# Mutating a nanobody against a zinc metalloproteinase/disintegrin

The target is a zinc metalloproteinase/disintegrin from Protobothrops mucrosquamatus.

Target sequence: QQRFPQRYVKLAIVVDYRMYIKYNRDSNKITVRVHEMVNHVNEMYKPLNVAITLSLLRIWSTRDLITVQSDSKVTLGSFGDWRKTVLLKQQSHDCAHLLTDITFTKNVIGVAYKKGMCDPKLSVGLVQDYSSNVFVVAAIMTHELGHNLGMEHDEDENGKKCKCDTCIMSPAISDPPAQLFSDCSKNDYHTFLTNSKPQCILNAP

Starting nanobody and first template, numbered sequentially along the chain: QLQLVESGGGLVQAGGSMRLSCAASRNFLYLPMGWHRQAPGKQRELVAKILGGRTDYADSVKGRFTISRDNTKNTVYLQMNSLKVEDTAVYYCAAQASFSGSTYWGQGTQVTVSS

Predicted structure:
Amino acid sequence: QQRFPQRYVKLAIVVDYRMYIKYNRDSNKITVRVHEMVNHVNEMYKPLNVAITLSLLRIWSTRDLITVQSDSKVTLGSFGDWRKTVLLKQQSHDCAHLLTDITFTKNVIGVAYKKGMCDPKLSVGLVQDYSSNVFVVAAIMTHELGHNLGMEHDEDENGKKCKCDTCIMSPAISDPPAQLFSDCSKNDYHTFLTNSKPQCILNAP
Amino acid sequence: QLQLVESGGGLVQAGGSMRLSCAASRNFLYLPMGWHRQAPGKQRELVAKILGGRTDYADSVKGRFTISRDNTKNTVYLQMNSLKVEDTAVYYCAAQASFSGSTYWGQGTQVTVSS
């Protein structure tokens, strides 16, 4: 059986002002939820021999430090710029995800740059706090991190169809949320490691 | 893969009632679903949508049409009452793929309201 080399993603989570208000300005409650979320993300990545750790948690408790807007691609770009010019200069980390309570246009619940892992601007994603069920939001985060690590959707409008009933890189969330990567996702990740050789995920935290 | 299967269309007299059904393939949580229609010579327009427990209706159908969802069957219904000749259209079921932002469409079902 194919084995994956050990890799480590030092993940930063940034929580926007909408989230802060949603949880009644309770930073402790948000912190507990983020830790639970990242623990579940880590569990889902174990079969790929990737350890996911929460290296940084930043809560925007006064105001958003970017314009968080409903166009998810615009917001992703703004977050990437802010991560590169501000966050990365403050503390080292491999990837940053913005956890937000905004509703994006087209009912998109997450977005990330593909193959962006280790890039100063592109190693980012957005995750909507879509459900009170932490397993659902963890599945969204796992999906977006999959994009950062080079994974494509399991199915697309061009006829690609990976054999997987309920897998993480499905183009839609499932009930219950998926917990496993498809063979296509594993192949995409292996290709990403081979071609891009992301150096920041080699070292343990 | 998402597939949508529509049923329930046909011919009905003005003032009558009809129920449309749309079955989506299983394994989707919080799938935004809805009904659109396209009358001859017109653009496709939203009729009703449902996301979670929230519903939205076009002004032309409020009070007459009701959208509902059976999450155990992943099926969306459109109950159409007090039908008018103006409601004559091809009715399409739609679903939103949340990660890609794509809209999945059914094949459509004809509803014809005769005077």
């Amino acid at each position: 059986q194919q084995r994956f080399p050990q890799r480590y993603v030092k993940l930063a989570i940034v929580v926007d002002y909408r989230m802060y208000i949603k949880y009644n300005r309770d930073s402790n409650k948000i912190t507990v939820r983020v830790h639970e979320m990242v623990n579940h993300v880590n569990e889902m990545y174990k079969p790929l021999n990737v350890a996911i750790t929460l290296s940084l948690l930043r809560i925007w408790s006064t105001r958003d430090l970017i314009t968080v807007q409903s166009d998810s691609k615009v917001t992703l770009g703004s977050f990437g710029d802010w991560r590169k010019t501000v966050l990365l200069k403050q503390q080292s980390h491999d990837c940053a995800h913005l956890l937000t309570d905004i509703t994006f246009t087209k009912n998109v619940i997450g977005v990330a740059y593909k193959k962006g892992m280790c890039d100063p601007k592109l190693s980012v994603g957005l995750v909507q706090d879509y459900s009170s069920n932490v397993f659902v939001v963890a599945a969204i985060m796992t999906h977006e991190l999959g994009h950062n690590l080079g994974m494509e959707h399991d199915e697309d409008e061009n006829g690609k169809k990976c054999k997987c009933d309920t897998c993480i890189m499905s183009p839609a969330i499932s009930d219950p949320p998926a917990q496993l990567f498809s063979d296509c996702s594993k192949n995409d990740y292996h290709t990403f490691l081979t071609n891009s050789k992301p150096q920041c995920i080699l070292n343990a935290p | 893969q998402l597939q949508l299967v529509e049923s329930g269309g046909g011919l009905v007299q003005a003032g009558g009632s009809m129920r449309l059904s749309c079955a989506a393939s299983r394994n989707f949580l919080y799938l935004p679903m809805g009904w659109h229609r396209q009358a001859p010579g017109k653009q496709r327009e939203l009729v009703a949508k449902i996301l979670g427990g929230r519903t939205d209706y076009a002004d032309s159908v409020k009070g007459r049409f009701t959208i509902s969802r059976d999450n155990t069957k992943n099926t969306v219904y459109l109950q159409m009452n007090s039908l008018k000749v103006e409601d004559t259209a091809v009715y399409y079921c739609a679903a939103q793929a949340s990660f890609s932002g794509s809209t999945y469409w059914g094949q459509g079902t004809q509803v014809t309201v005769s005077s």

All structures and outcomes here come from computed predictions of the interface, not from measured affinities.

## 1. What does F28H+S98G+F99Y do?

Predicted binding is greatly reduced. In the template's CDR3, Ser98 forms a backbone hydrogen bond with target Ile109, and Phe99 fills a largely hydrophobic pocket of target Ile109, Ile140, His143, Pro171, Ala172 and Ile173. CDR1 Phe28 has no stable contact. Glycine may loosen the loop, but the candidate cannot be placed reliably, so the cause remains open.

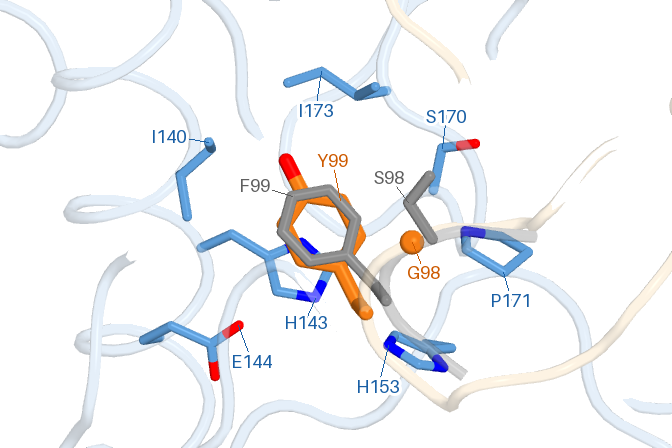
F99Y and S98G near target Ile140, His143 and Pro171, with old side chains gray, new ones orange and target residues blue. Throughout, dashed lines are the polar contacts of just the one model drawn; the text follows the consensus of the predictions, so the two can differ.

## 2. How does Y30G+S98W+F99L fare?

This candidate is predicted to diminish binding sharply, and its placement is uncertain. CDR1 loses the Tyr30 ring that lies against target Tyr130 and Val136, while the pocket residue shrinks. Tryptophan may also crowd the backbone pairing with target Ile109, though these effects cannot be separated.

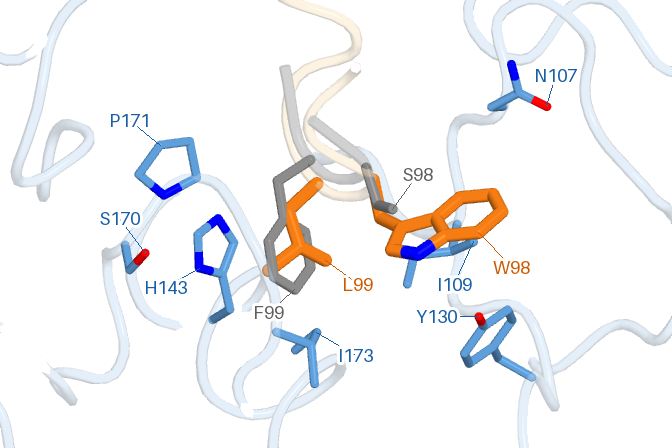
F99L and S98W beside target Ile109, Tyr130 and His143.

## 3. What follows from A97F+F99N+S100D?

Predicted binding is again far lower, with no dependable pose. In the template, Ala97 rests against target Pro171, and Ser100 grazes target His153 and Pro171. The mutations put bulk and charge on either side of a newly polar pocket residue, and any of these could disrupt CDR3.

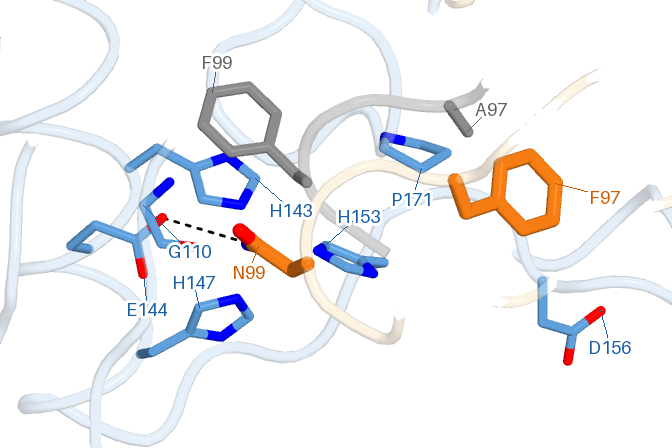
F99N and A97F near target His143, His153 and Pro171.

## 4. What happens with N27Y+S98L+F99H?

Predicted binding is strongly reduced, and the modelled contacts are unreliable. Template Asn27 only brushes target Ser174 and Asp175, so suspicion falls more on CDR3, where leucine adds bulk beside target Ile109 and histidine makes the pocket residue more polar.

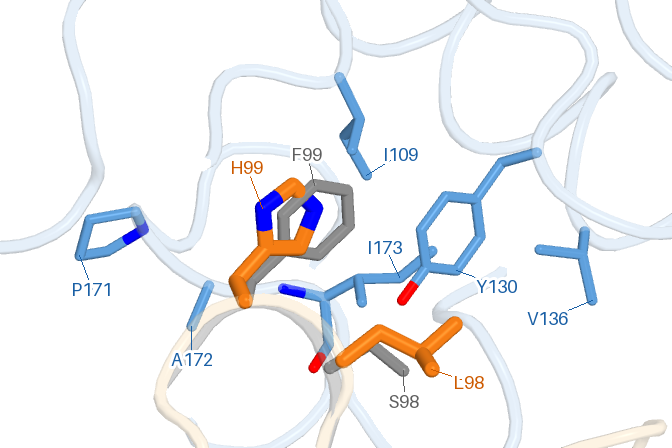
F99H and S98L near target Ile109, Pro171 and Ile173, with the old binder overlaid on the new pose.

## 5. What is the effect of L29I+Q96N+S98T?

Predicted binding is essentially unchanged, and the template stays. Binder Ile29 still meets target Asp175, and Thr98, small and polar like serine, keeps the backbone bond to target Ile109. The shorter binder Asn96 gives up a hydrogen bond to the backbone of target Lys106 and touches target Asn107. New CDR1 hydrogen bonds may compensate.

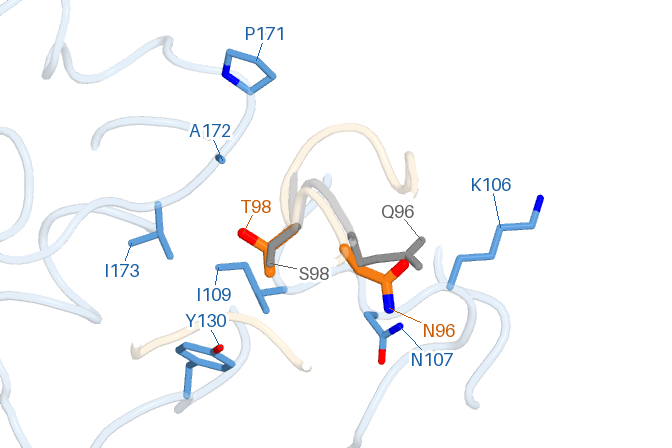
S98T and Q96N beside target Lys106, Asn107 and Ile109.

## 6. How does N27S+F99S+S100M compare?

The mutations are predicted to diminish binding severely, leaving no trustworthy pose. Template positions 27 and 100 make only glancing contacts. The likeliest cause is therefore binder Ser99, which seems too small and polar to replace a ring among the target's isoleucines.

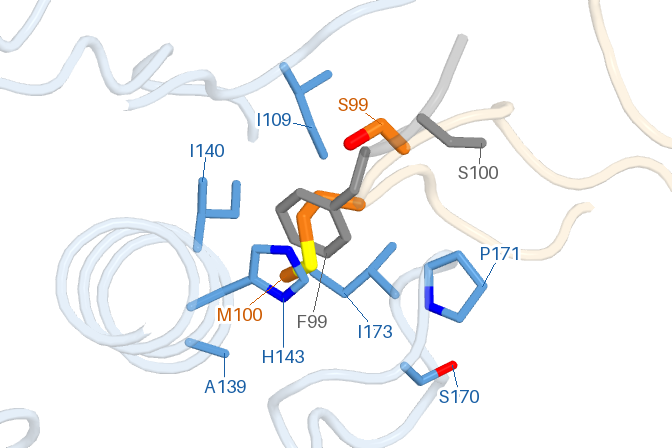
F99S and S100M near target Ile109, Ile140 and His143.

## 7. What does Y30G+A97L+F99L do?

Predicted binding is about unchanged, so nothing is carried forward. Binder Leu99 retains most pocket contacts, although it misses target Ile140, and binder Leu97 reaches target Ala172 as well as Pro171. Binder Gly30 nearly loses touch with target Tyr130. Since Y30G and F99L are tolerated here, tryptophan becomes the main suspect in candidate 2.

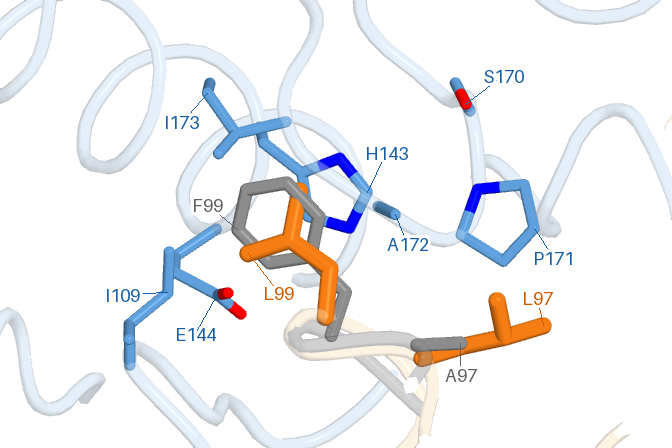
F99L and A97L among target Ile109, His143, Pro171 and Ala172.

## 8. What happens with F99Q alone?

Predicted binding is greatly reduced, and the binder no longer docks convincingly. This single mutation shows how much depends on binder position 99. Glutamine's amide probably pays a price for leaving water that the hydrophobic pocket cannot repay.

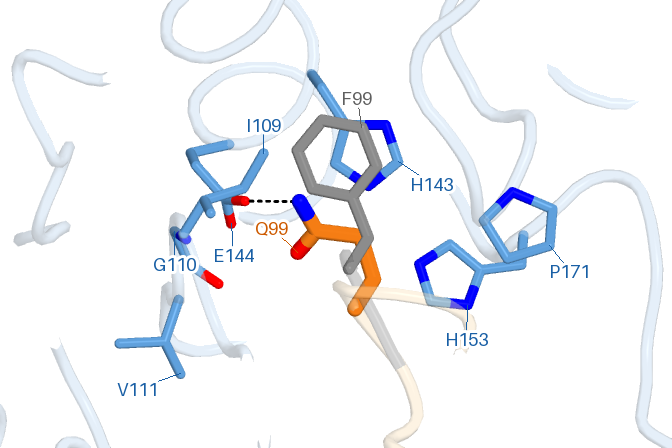
F99Q near target Ile109, His143 and Glu144.

## 9. What happens with F99N alone?

Asparagine is also predicted to diminish binding heavily, without a credible pose. It is polar and shorter than glutamine, so it presumably replaces little of the ring's packing. This mutation would be enough to account for candidate 3.

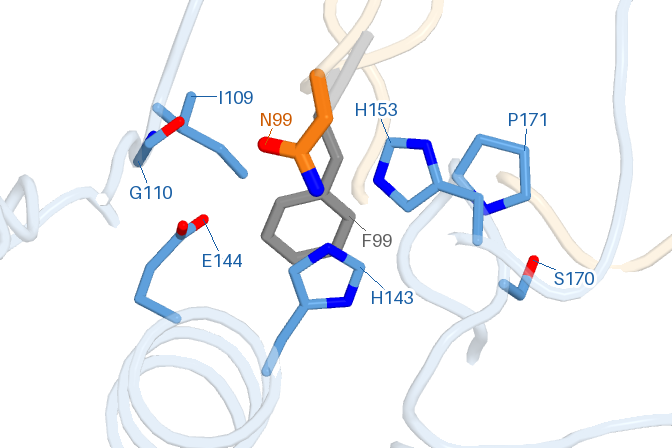
F99N near target Ile109, His143 and Pro171.

## 10. How does L51S+S98T+F99Y fare?

The candidate leaves predicted binding roughly unchanged and is set aside. Binder Tyr99 keeps the pocket contacts, and Thr98 adds a hydrogen bond to the backbone of target Ile173. CDR2 position 51 is peripheral before and after. Tyrosine can thus be accommodated, which points toward the other mutations in candidate 1.

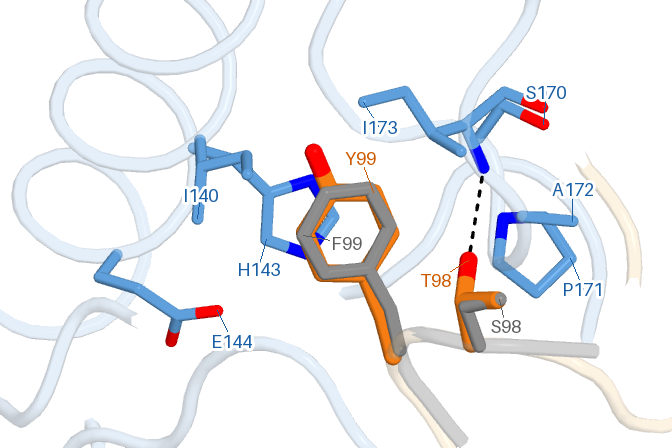
F99Y and S98T beside target Ile140, His143 and Ile173.

## 11. What follows from F28Y+G52R+S98N?

Predicted binding is improved, and this candidate becomes the template. Two previously idle binder positions engage: Tyr28 lies against target Ala172, and Arg52 hydrogen-bonds to the backbone of target Tyr130. Binder Asn98 keeps its pairing with target Ile109 and adds bonds to the target backbone at Pro171 and Ile173. A short amide plausibly suits this exposed backbone, but no mutation can take sole credit.

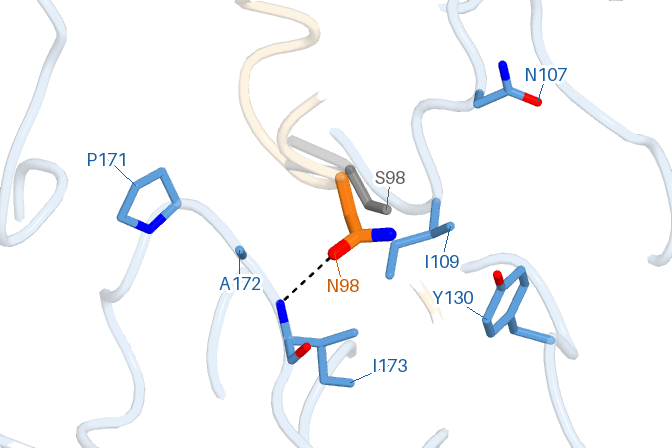
S98N among target Ile109, Pro171 and Ile173.

## 12. What is the effect of Y30N+P32L+N98D?

Predicted binding is about unchanged from the new template, which stays. There, Tyr30 spreads across target Tyr130, Val136 and Ile173 through Asp175. Its replacement trades most of that packing for hydrogen bonds to target Asn107 and Tyr130. Binder Leu32 only skims target Asn107, while Asp98, shaped like asparagine, preserves the bonds to target Ile109 and Ile173.

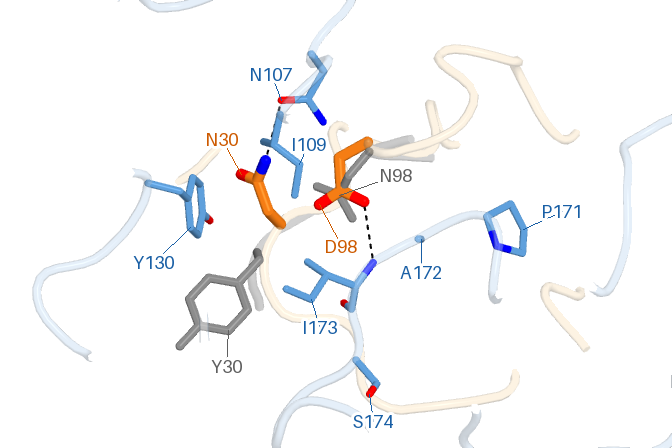
N98D and Y30N near target Asn107, Ile109 and Tyr130.

## 13. How does P32L+A97L+N98D compare?

Again predicted binding is effectively unchanged, and the template is retained. Binder Leu32 contacts target Asn107 as proline does, Leu97 extends to target Ala172, and Asp98 still bonds to target Ile173. Lost hydrogen bonds at the binder's N-terminus may offset the extra packing.

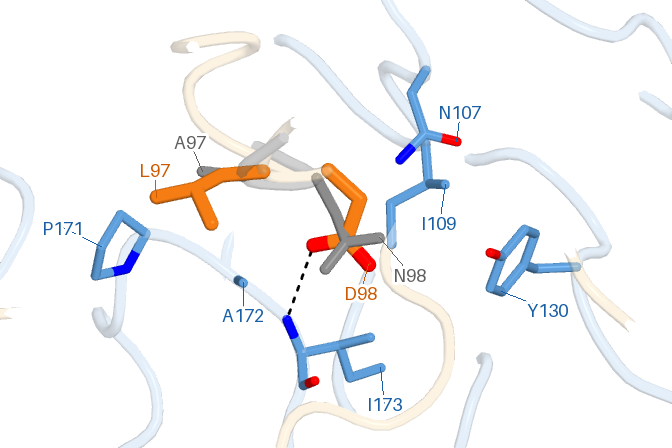
N98D and A97L beside target Ile109, Pro171 and Ala172.

## 14. What does Y28V+Y30L+N98Y do?

Predicted binding is drastically reduced, and no reliable complex emerges. CDR1 loses rings that contact target Ala172 and the patch around Tyr130. Binder Tyr98 may also be too large for its site, as suspected for tryptophan.

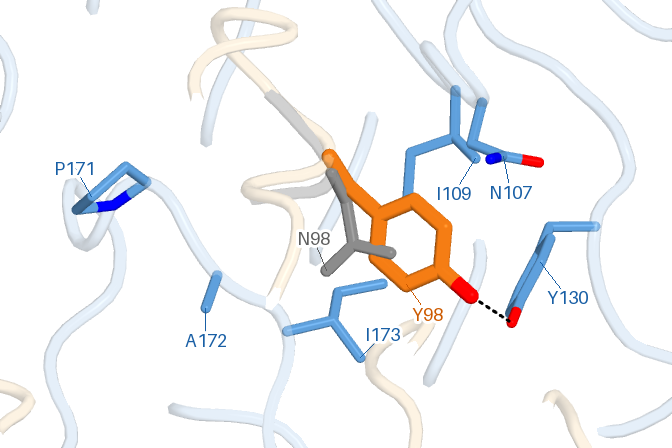
N98Y near target Asn107, Ile109 and Ile173.

## 15. What happens with N27R+Y30S+N98I?

These mutations are predicted to diminish binding. Binder Ile98 still pairs with target Ile109, but its hydrocarbon side chain cannot hydrogen-bond to target Ile173. Binder Arg27 touches target Asp175 without the former backbone bond, and Ser30 keeps only target Tyr130 from the ring's broad patch. Each loss may contribute.

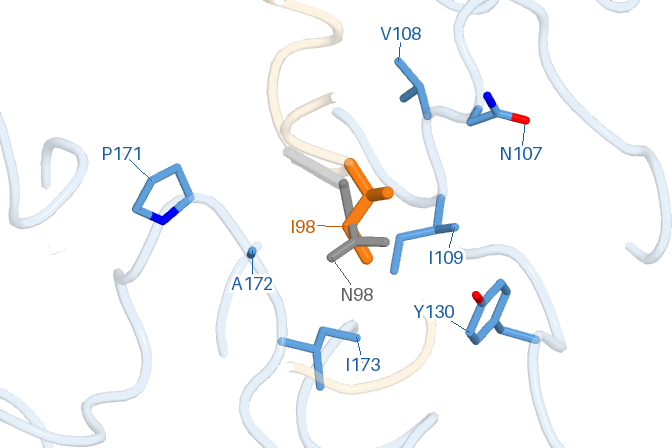
N98I among target Asn107, Ile109 and Ile173.

## 16. What happens with F99L alone?

Leucine is predicted to boost binding, and it joins the template. It contacts the same pocket residues as phenylalanine and keeps the backbone bond to target Pro171. New backbone bonds link binder Ser100 to target Pro171 and binder Leu29 to target Ile173, although binder Tyr30 loses some packing. The smaller hydrophobic side chain may let both loops settle better. Candidate 7 shows no net gain with it, so context seems to matter.

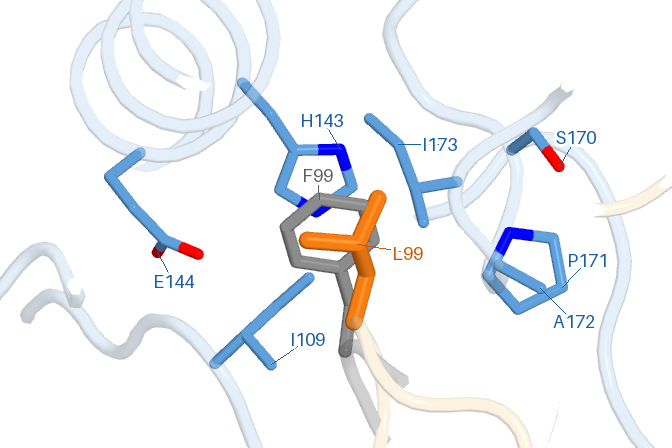
F99L among target Ile109, His143, Pro171 and Ile173.

## 17. How does L29I fare?

Predicted binding is reduced, so the template keeps Leu29. Isoleucine still touches target Asp175 but loses target Val136 and the backbone bond to target Ile173. Binder Asn27 also loses its backbone bond to target Asp175. Branching close to the main chain may fit poorly in this version of CDR1.

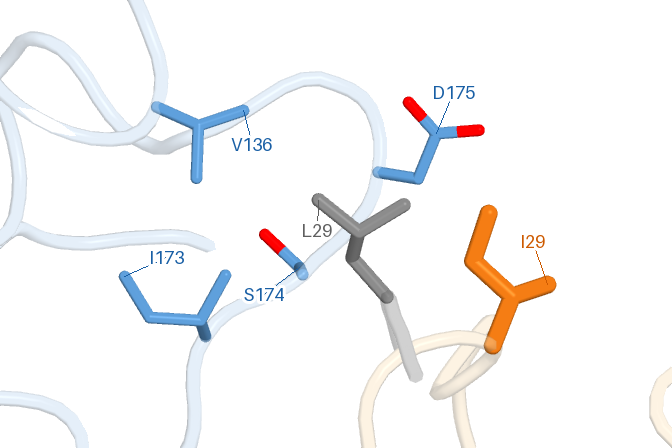
L29I near target Val136, Ile173 and Asp175.

## 18. How does L29I+Y30G+P32L fare?

Predicted binding is improved, and all three mutations enter the template. Binder Ile29 now nestles against target Tyr130, Ile173 and Asp175 with the backbone bond to Ile173 intact. Binder Gly30 switches its backbone bond from target Tyr130 to Asn107, which binder Leu32 also contacts. Adding glycine and removing proline may free the loop to accommodate isoleucine. The gain belongs to the combination, since L29I alone has the opposite effect.

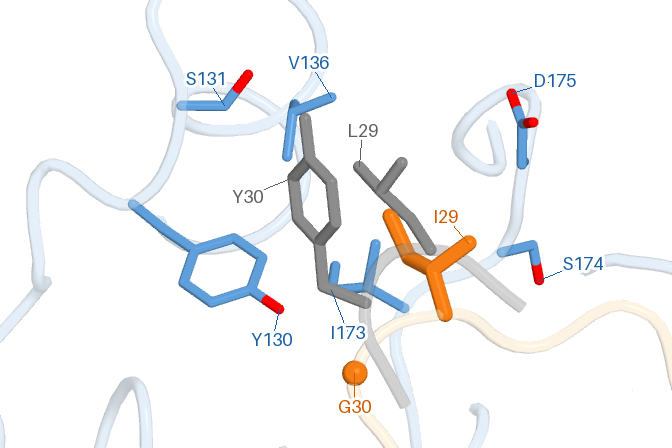
L29I and Y30G beside target Tyr130, Ile173 and Asp175.

## 19. What is the effect of L32V?

Valine is predicted to diminish binding and is not kept. Both side chains touch target Asn107, so the local contacts do not explain the result. Farther away, binder Gln1 loses target Glu155 and Lys161, and binder Asn27 loses its backbone pairing with target Asp175, suggesting a shift in how the nanobody sits.

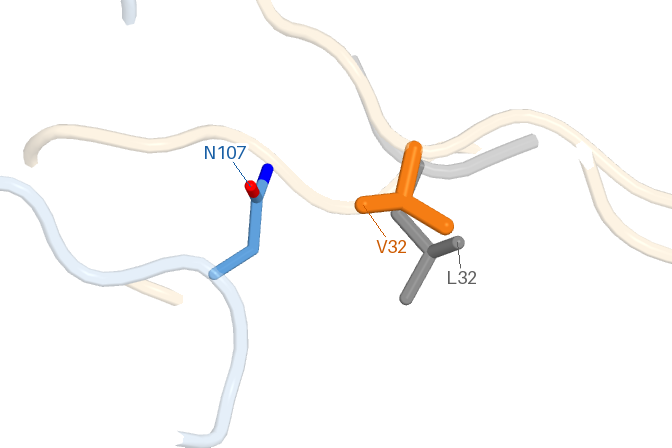
L32V beside target Asn107.

## The resulting design

Candidate 18 is the best overall, with a confidently modelled interface and greatly improved predicted binding relative to the start. It carries F28Y+L29I+Y30G+P32L+G52R+S98N+F99L.

Final sequence: QLQLVESGGGLVQAGGSMRLSCAASRNYIGLLMGWHRQAPGKQRELVAKILRGRTDYADSVKGRFTISRDNTKNTVYLQMNSLKVEDTAVYYCAAQANLSGSTYWGQGTQVTVSS

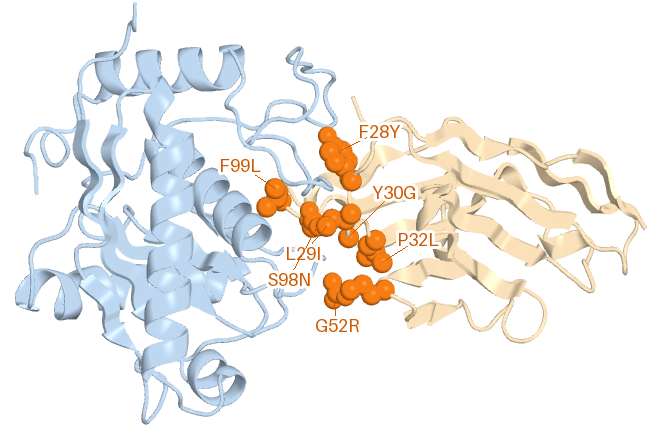
The whole final complex, with the target pale blue, the binder pale orange and side chains that differ from the start as orange spheres.

## What this target wants from a binder

The predictions favor a CDR3 that pairs its backbone with target Ile109 and Pro171 and puts a hydrophobic side chain at binder position 99. Leucine does better than phenylalanine in the direct comparison, and tyrosine can be tolerated. Binder position 98 appears to suit a compact polar residue that can bond to the backbone of target Ile173, such as asparagine, aspartate or threonine.

In CDR1, the favored arrangement has Tyr28 against the target stretch around Pro171 and Ala172, with Ile29, Gly30 and Leu32 together engaging target Ile173, Tyr130 and Asn107. In CDR3, Gln96 adds hydrogen bonds to target Lys106 and Asn107.

The predictions argue against glutamine or asparagine at binder position 99, valine at 32, and L29I without its accompanying mutations. Serine or histidine at 99, and glycine or bulky hydrophobic residues at 98, also look unfavorable, although they appear only in combinations.